Nanobody substitutions against a Rhodobacterales histidine phosphatase family protein

The nanobody covers two helical stretches, a short strand and nearby loops on its target, a histidine phosphatase family protein from Rhodobacterales. All structures and binding effects here come from computer modelling rather than measurement.

Target: MEKKQAQDLIARLSYIRPDGAYSSPYLRALDTIRPFCDSAGLDIQTDPDLAERQLKPFDLWLPFDELIHHLRLSFENWDYKMEGGEPLNDTQRRALRGLRKIAQSNFERPIVAAHGNLIATVLGAIDPDFGFEQWRAMKNPHLYALSYQQDQLRGFEDIG

Starting nanobody: QVQLQESGGGLVQAGGSLRLSCTASGRTSSIKEMGWFRQAPGKEREFVATVLLSNGNTDYADSVKGRFTISRDNAKNTVYLQMNSLKPEDTAVYYCAATTSVFLTEAKDADYWGQGTQVTVSS

Co-folded model of the target and the binder:
Amino acid sequence: MEKKQAQDLIARLSYIRPDGAYSSPYLRALDTIRPFCDSAGLDIQTDPDLAERQLKPFDLWLPFDELIHHLRLSFENWDYKMEGGEPLNDTQRRALRGLRKIAQSNFERPIVAAHGNLIATVLGAIDPDFGFEQWRAMKNPHLYALSYQQDQLRGFEDIG
Amino acid sequence: QVQLQESGGGLVQAGGSLRLSCTASGRTSSIKEMGWFRQAPGKEREFVATVLLSNGNTDYADSVKGRFTISRDNAKNTVYLQMNSLKPEDTAVYYCAATTSVFLTEAKDADYWGQGTQVTVSS
């Protein structure tokens, strides 16, 4: 993330006043929230359940149009996977498992740094209309607020 | 209001199979996930299997993975639990559960319960 984007994110997160922090173990997710967490004195807890969906084997190169084609197929059938990849349903199940652990913590307003496909699987569980076009429209970074009622994830709001 | 009706329970010898069904009726459009819990005598009700109705995503308790399969038929508002390789420890009352949320792996998650159907596995 560029320095200006990191400073804008710090301001937005400071307004929210989170009391806990979780992240995917990948550096790109950690680095998204690390400047804020350092300034706020928050320790970041990592969870492999929050890692991005693996669309294809790490060493397989595909042109952009082919990547988009496979992503569209994934949102049309959530069990779809390329050989060596992970279907969106597997990503969703582990993402929900990770979020359940966070919801059962003592934090009142935790922040969670994760990735586009993983986030889309969570939002798609809440709202079935959240699919390929909504995933493609995500910004980097993009903030969503999740609404809980009695340890149950009931809704979300797009904060931008 | 949602009503859940189970069927398919019974007595079976160890190694055998049973298929349970659960049909939802009433205001079912708000249900996001349905599943099965079970309760053996003297134990708490425990999670067995669940399926998210929108995309068919499933989850299973470790004790039944590879032996039980949950499936759905949205046109009939019905979920099924195919139970294979049954063991005496599977003996319990099986309850259908439904929720309007995305978590259904603990008994407290359920918004609606069925009446239960007895499964007895003899050795």

Numbering runs sequentially along each chain, not by an antibody scheme. At the start, CDR2 meets target Asn89, Gln92 and Arg93, while CDR3 spans from target Leu96 and Arg100 to the strand at Gln152, Leu153 and Arg154. Each candidate is built on and compared with the parent sequence, meaning the best design so far.

The first candidate carries Phe103Tyr in CDR3, and predicted binding is improved. The ring still rests against target Leu96, Arg100 and Gln152, but now also hydrogen bonds to target Tyr148 and the backbone of Leu96 and Arg100. The hydroxyl probably helps by finding polar partners while preserving aromatic packing. Tyr103 is carried forward.

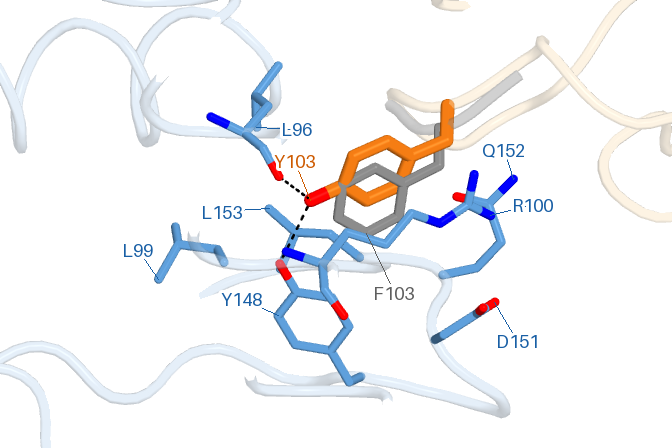
Phe103Tyr is shown with the old side chain gray, the new one orange, and target residues including Leu96, Arg100 and Tyr148 blue. Each close-up shows one of several predicted models, with close polar atoms joined by dashes; the text counts only contacts that most of the models share.

With Ser101Thr in CDR3, predicted binding is reduced. Threonine keeps serine's hydrogen bonds to target Gln152 and the Leu153 backbone, but binder Tyr103 loses its backbone bond to Gln152. The extra methyl may crowd the loop against the strand.

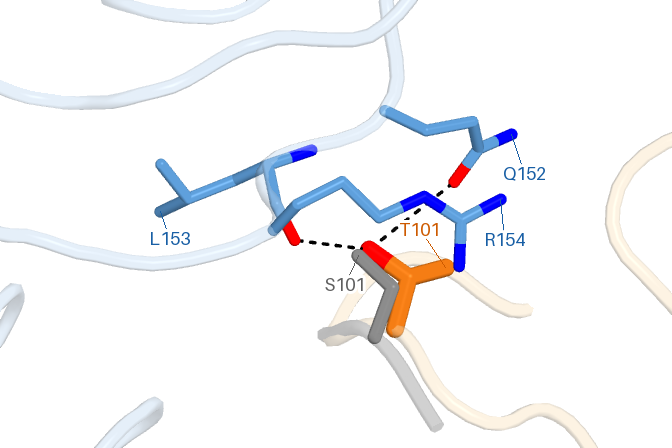
Ser101Thr is shown beside target Gln152, Leu153 and Arg154.

Combining Ser101Val and Asp109Asn in CDR3 leaves predicted binding sharply reduced. No reliable pose emerges, so the new contacts are unknown. Valine lacks serine's hydrogen-bonding hydroxyl, and asparagine cannot reproduce aspartate's salt bridge to target Arg100. Either loss could contribute.

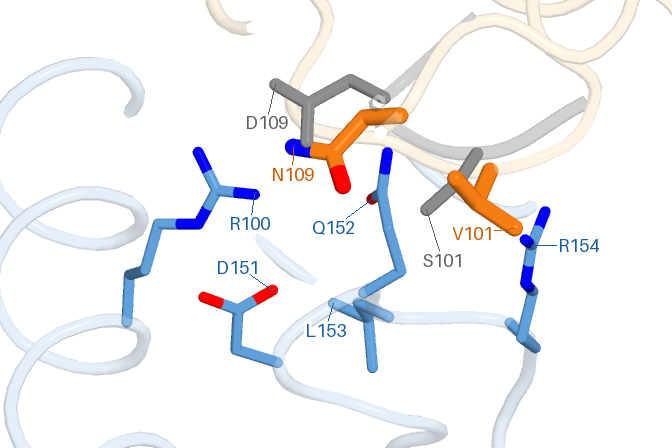
Ser101Val and Asp109Asn are overlaid on the parent's pose near target Arg100, Asp151 and Gln152.

Next come Leu52Ile in CDR2 and Ser101Ala, for which predicted binding is improved. Residue 52 trades its contact with target Ala125 for a light brush with Gln92 and Arg93. Alanine gives up serine's hydrogen bonds and sits against target Gln152 and Arg154, while the backbone of binder Val102 gains bonds to Gln152 and the Leu153 backbone. A smaller side chain may let the loop settle onto the strand, though neither substitution is tested alone. Both join the parent sequence.

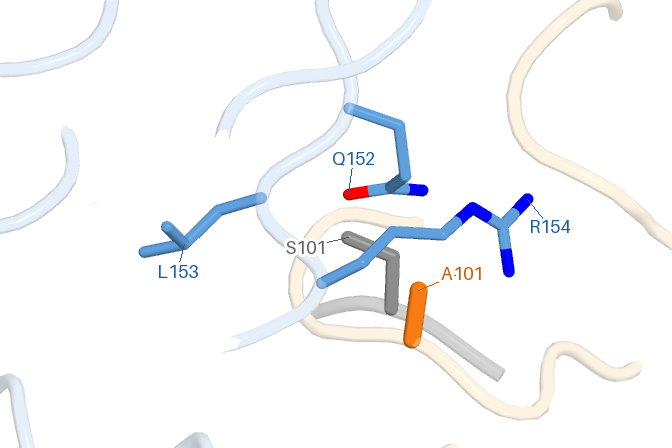
Ser101Ala appears with target Gln152, Leu153 and Arg154.

Asp109His leaves predicted binding essentially unchanged. The salt bridge to target Arg100 gives way to hydrogen bonds and packing with target Asp151 and Gln152. This looks like an even trade, and the parent sequence keeps Asp109.

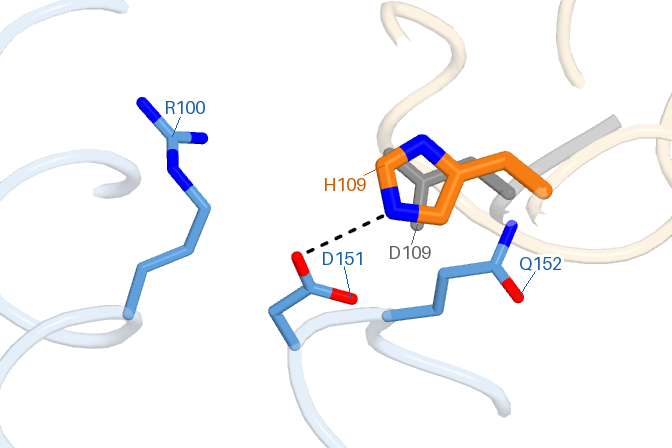
Asp109His is drawn with target Arg100, Asp151 and Gln152.

For Asp59Gln in CDR2, predicted binding is reduced. Both side chains lie against target Arg93, and glutamine even adds a hydrogen bond. Removing a negative charge beside that arginine may cost more than the bond returns. Binder Tyr103 also loses its bond to target Tyr148.

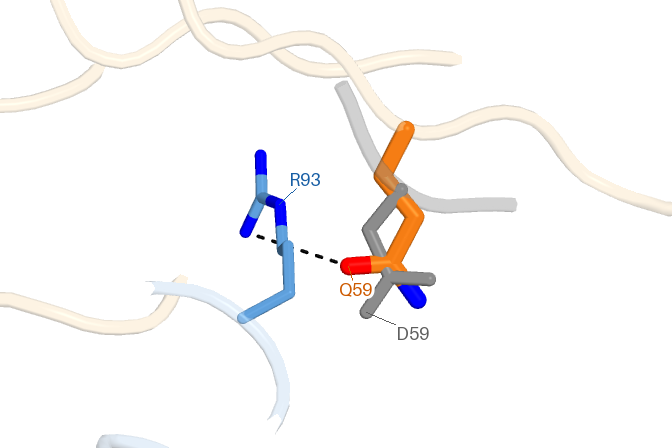
Asp59Gln is shown next to target Arg93.

Ser54Asn in CDR2 is paired with Glu106Lys in CDR3, and predicted binding is reduced. Asparagine stays against target Pro128 and adds bonds to the backbone of Gly124 and Ala125. Glutamate only grazes target Arg100, and lysine finds no lasting partner. Elsewhere, binder Asn55 and Val102 lose backbone hydrogen bonds, which may outweigh the gains.

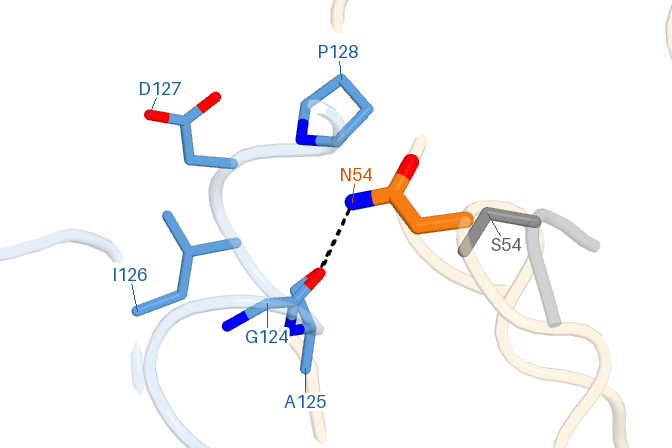
Ser54Asn appears alongside the target stretch from Gly124 to Pro128.

When Gly56Leu in CDR2 accompanies Glu106Asp, predicted binding is reduced. Leucine, like glycine, hardly reaches target Asn89, and the shorter acid has no stable contact. The cost may be indirect, since binder Val102 loses its backbone bond to target Gln152, and binder Tyr103 its bond to the target Leu96 backbone.

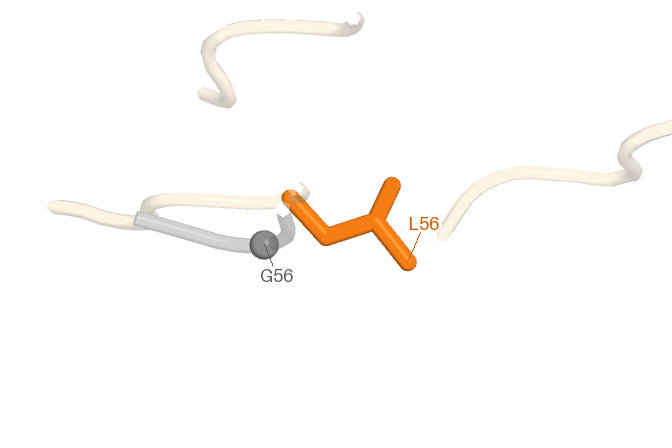
Gly56Leu is shown with no target residue near enough to draw.

With Gly56Tyr and Glu106Arg, predicted binding is improved. Tyrosine remains at the fringe near target Asn89. Arginine lies along target Arg100, despite their shared charge, and forms a salt bridge with target Asp151. Binder Ile52 also gains packing against target Arg93 and Ala125, and binder Ser54 bonds to the target Gly124 backbone. The salt bridge is a plausible cause, but the substitutions are not separated. Both are kept.

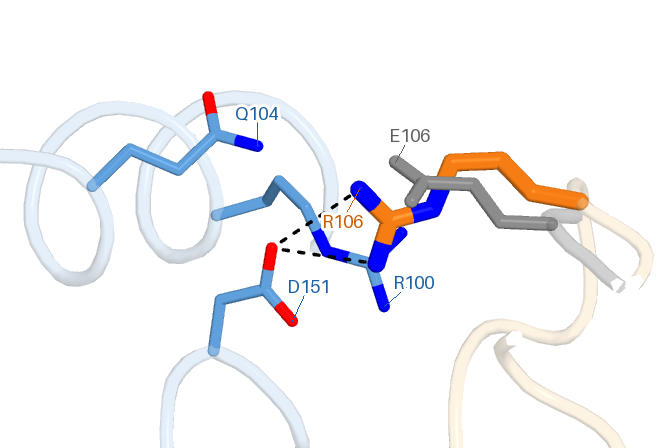
Glu106Arg is drawn with target Arg100, Gln104 and Asp151.

Tyr103Trp gives reduced predicted binding. In the current parent sequence, tyrosine lies against target Leu96, Arg97 and Arg100, and tryptophan does the same, so local contacts do not explain the result. The larger ring may nudge CDR2, where binder Ile52 and Asn57 each lose a contact with target Arg93.

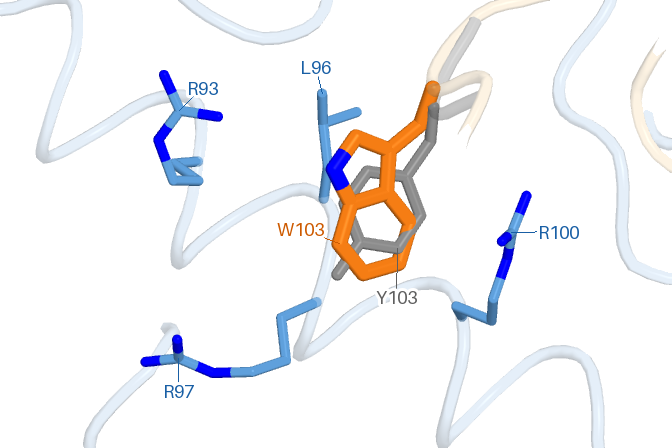
Tyr103Trp is shown among target Arg93, Leu96, Arg97 and Arg100.

The next candidate combines Ile52Phe with the reversion Tyr56Gly, and predicted binding is greatly reduced. Phenylalanine still touches target Ala125 but swaps Arg93 for Leu96, while position 56 stays marginal. Binder Ser54 and Lys108 lose hydrogen bonds. The ring at 52 may be too bulky, although losing Tyr56 could also matter.

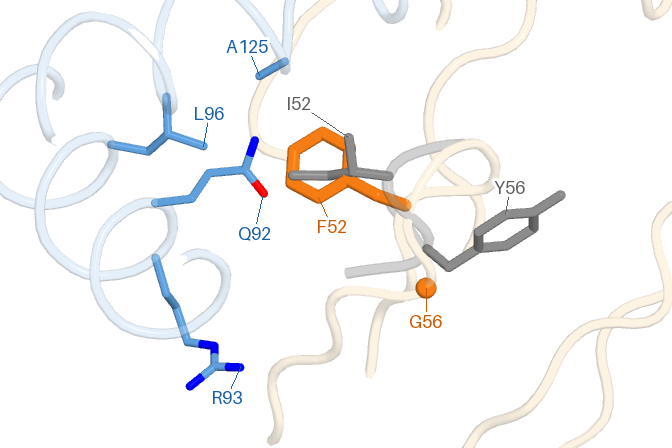
Ile52Phe and Tyr56Gly appear with target Gln92, Arg93, Leu96 and Ala125.

After Tyr103Arg, predicted binding is severely reduced. Tyrosine's packing against the helix disappears, arginine holds no consistent contact, and the nanobody shifts position. A positive charge is probably unwelcome in a spot bordered by target Arg97 and Arg100.

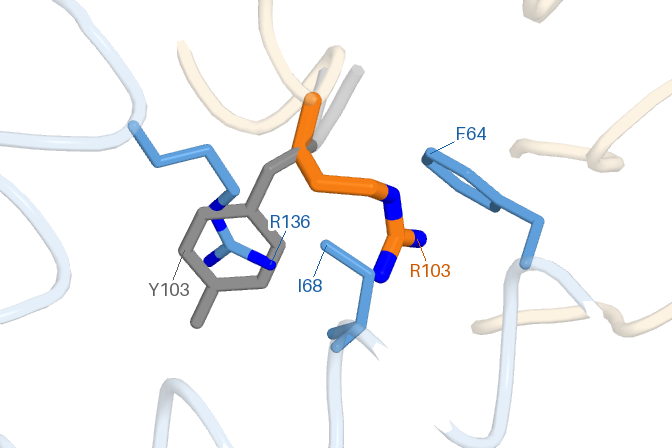
Tyr103Arg is shown with the parent overlaid on the new pose, near target Phe64, Ile68 and Arg136.

With Tyr103Thr, predicted binding is reduced. Threonine touches target Leu96 and hydrogen bonds to Arg100, but lacks the ring's packing against Arg97 and Arg100. Polar contacts apparently cannot replace that broad coverage.

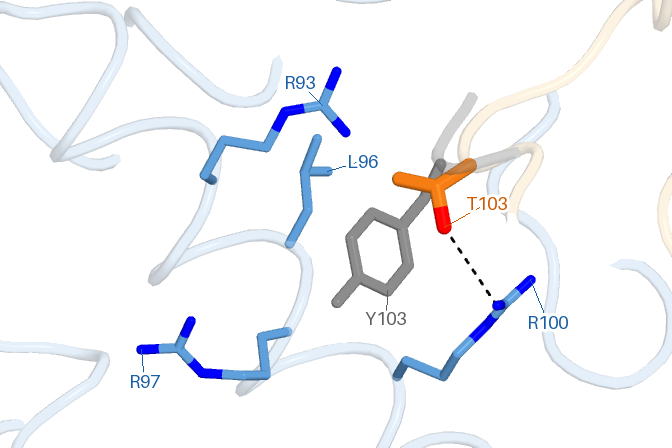
Tyr103Thr is drawn beside target Arg93, Leu96, Arg97 and Arg100.

Thr100Trp in CDR3 results in reduced predicted binding. Threonine hydrogen bonds to target Arg154, whereas tryptophan only leans against it. The bond seems to be worth more than the added surface.

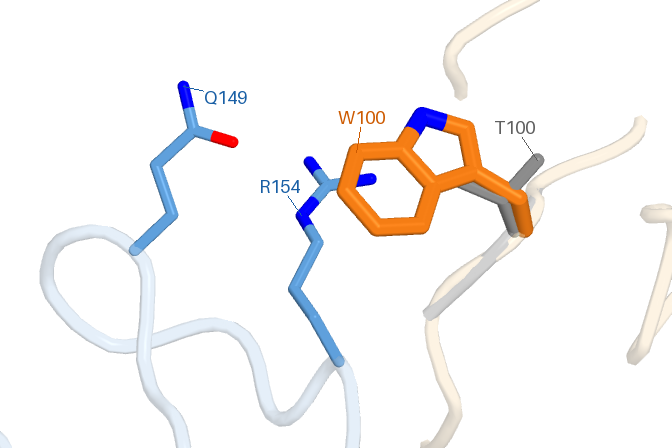
Thr100Trp appears with target Gln149 and Arg154.

For Tyr56Ser together with Asn57Thr in CDR2, predicted binding is reduced. Position 56 remains peripheral. Asparagine at 57 bonds with target Asn89, Gln92 and Arg93, while threonine reaches only Asn89 and Gln92. Binder Ile52 also loses touch with Arg93, so a looser hold on that arginine is a likely cause, despite a new backbone bond from binder Thr58.

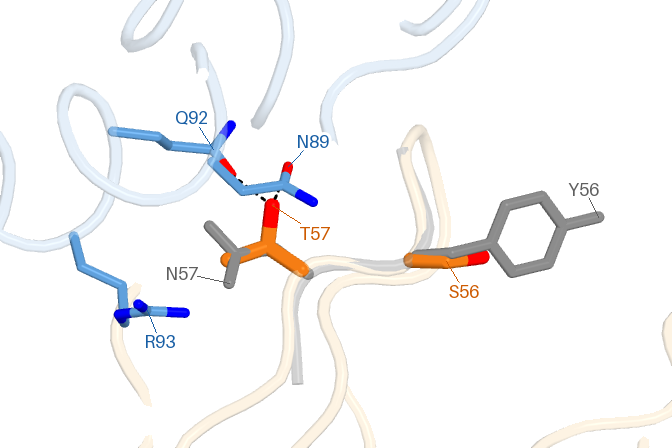
Asn57Thr and Tyr56Ser are shown with target Asn89, Gln92 and Arg93.

Asp59Trp in CDR2 plus Val102Tyr in CDR3 leaves predicted binding strongly reduced. Both positions keep their target partners: Arg93 for 59, and Ala125, Ile126 and Leu153 for 102. However, binder Lys32, Ile52 and Ser54 all lose contacts, suggesting that one or both large rings prop the interface apart.

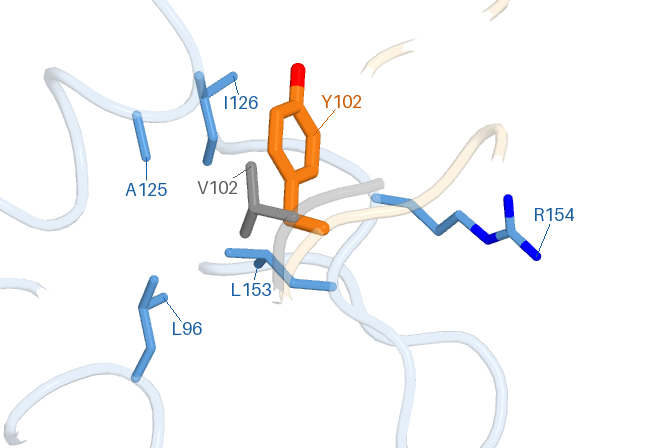
Val102Tyr is drawn among target Leu96, Ala125, Ile126, Leu153 and Arg154.

The best design overall carries Leu52Ile, Gly56Tyr, Ser101Ala, Phe103Tyr and Glu106Arg. Its predicted binding is greatly improved over the start, and its interface is modelled with confidence.

Final nanobody: QVQLQESGGGLVQAGGSLRLSCTASGRTSSIKEMGWFRQAPGKEREFVATVILSNYNTDYADSVKGRFTISRDNAKNTVYLQMNSLKPEDTAVYYCAATTAVYLTRAKDADYWGQGTQVTVSS

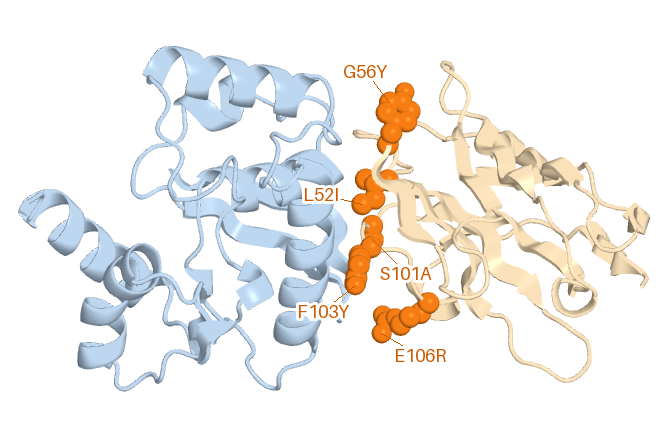
The final complex has the target in pale blue and the binder in pale orange, with side chains that differ from the start as orange spheres.

Against this target, the predictions favor tyrosine at binder position 103, lying across target Leu96, Arg97 and Arg100. This is the best-isolated preference, since phenylalanine, tryptophan, threonine and especially arginine fare worse. Beside it they favor compact residues along the target strand: Thr100 to hydrogen bond with target Arg154, a small Ala101, and Val102 to pack against target Ala125 and Ile126 while pairing backbones with Leu153.

In CDR2, the favored arrangement is an aliphatic Ile52, a small polar Ser54, and Asn55, Asn57 and Asp59 facing the target patch of Asn89, Gln92 and Arg93. Tyr56 is retained without a clear interface role. Around the edge, binder Arg106, Asp109 and Asp111 pair with target Asp151, Arg100 and Arg154 respectively, although histidine serves about as well at 109.

The predictions argue against positive charge at 103, beta-branching at 101 and large rings at 52, 59, 100 or 102. The warnings for 52, 59 and 102 are less certain, because they rest on paired substitutions.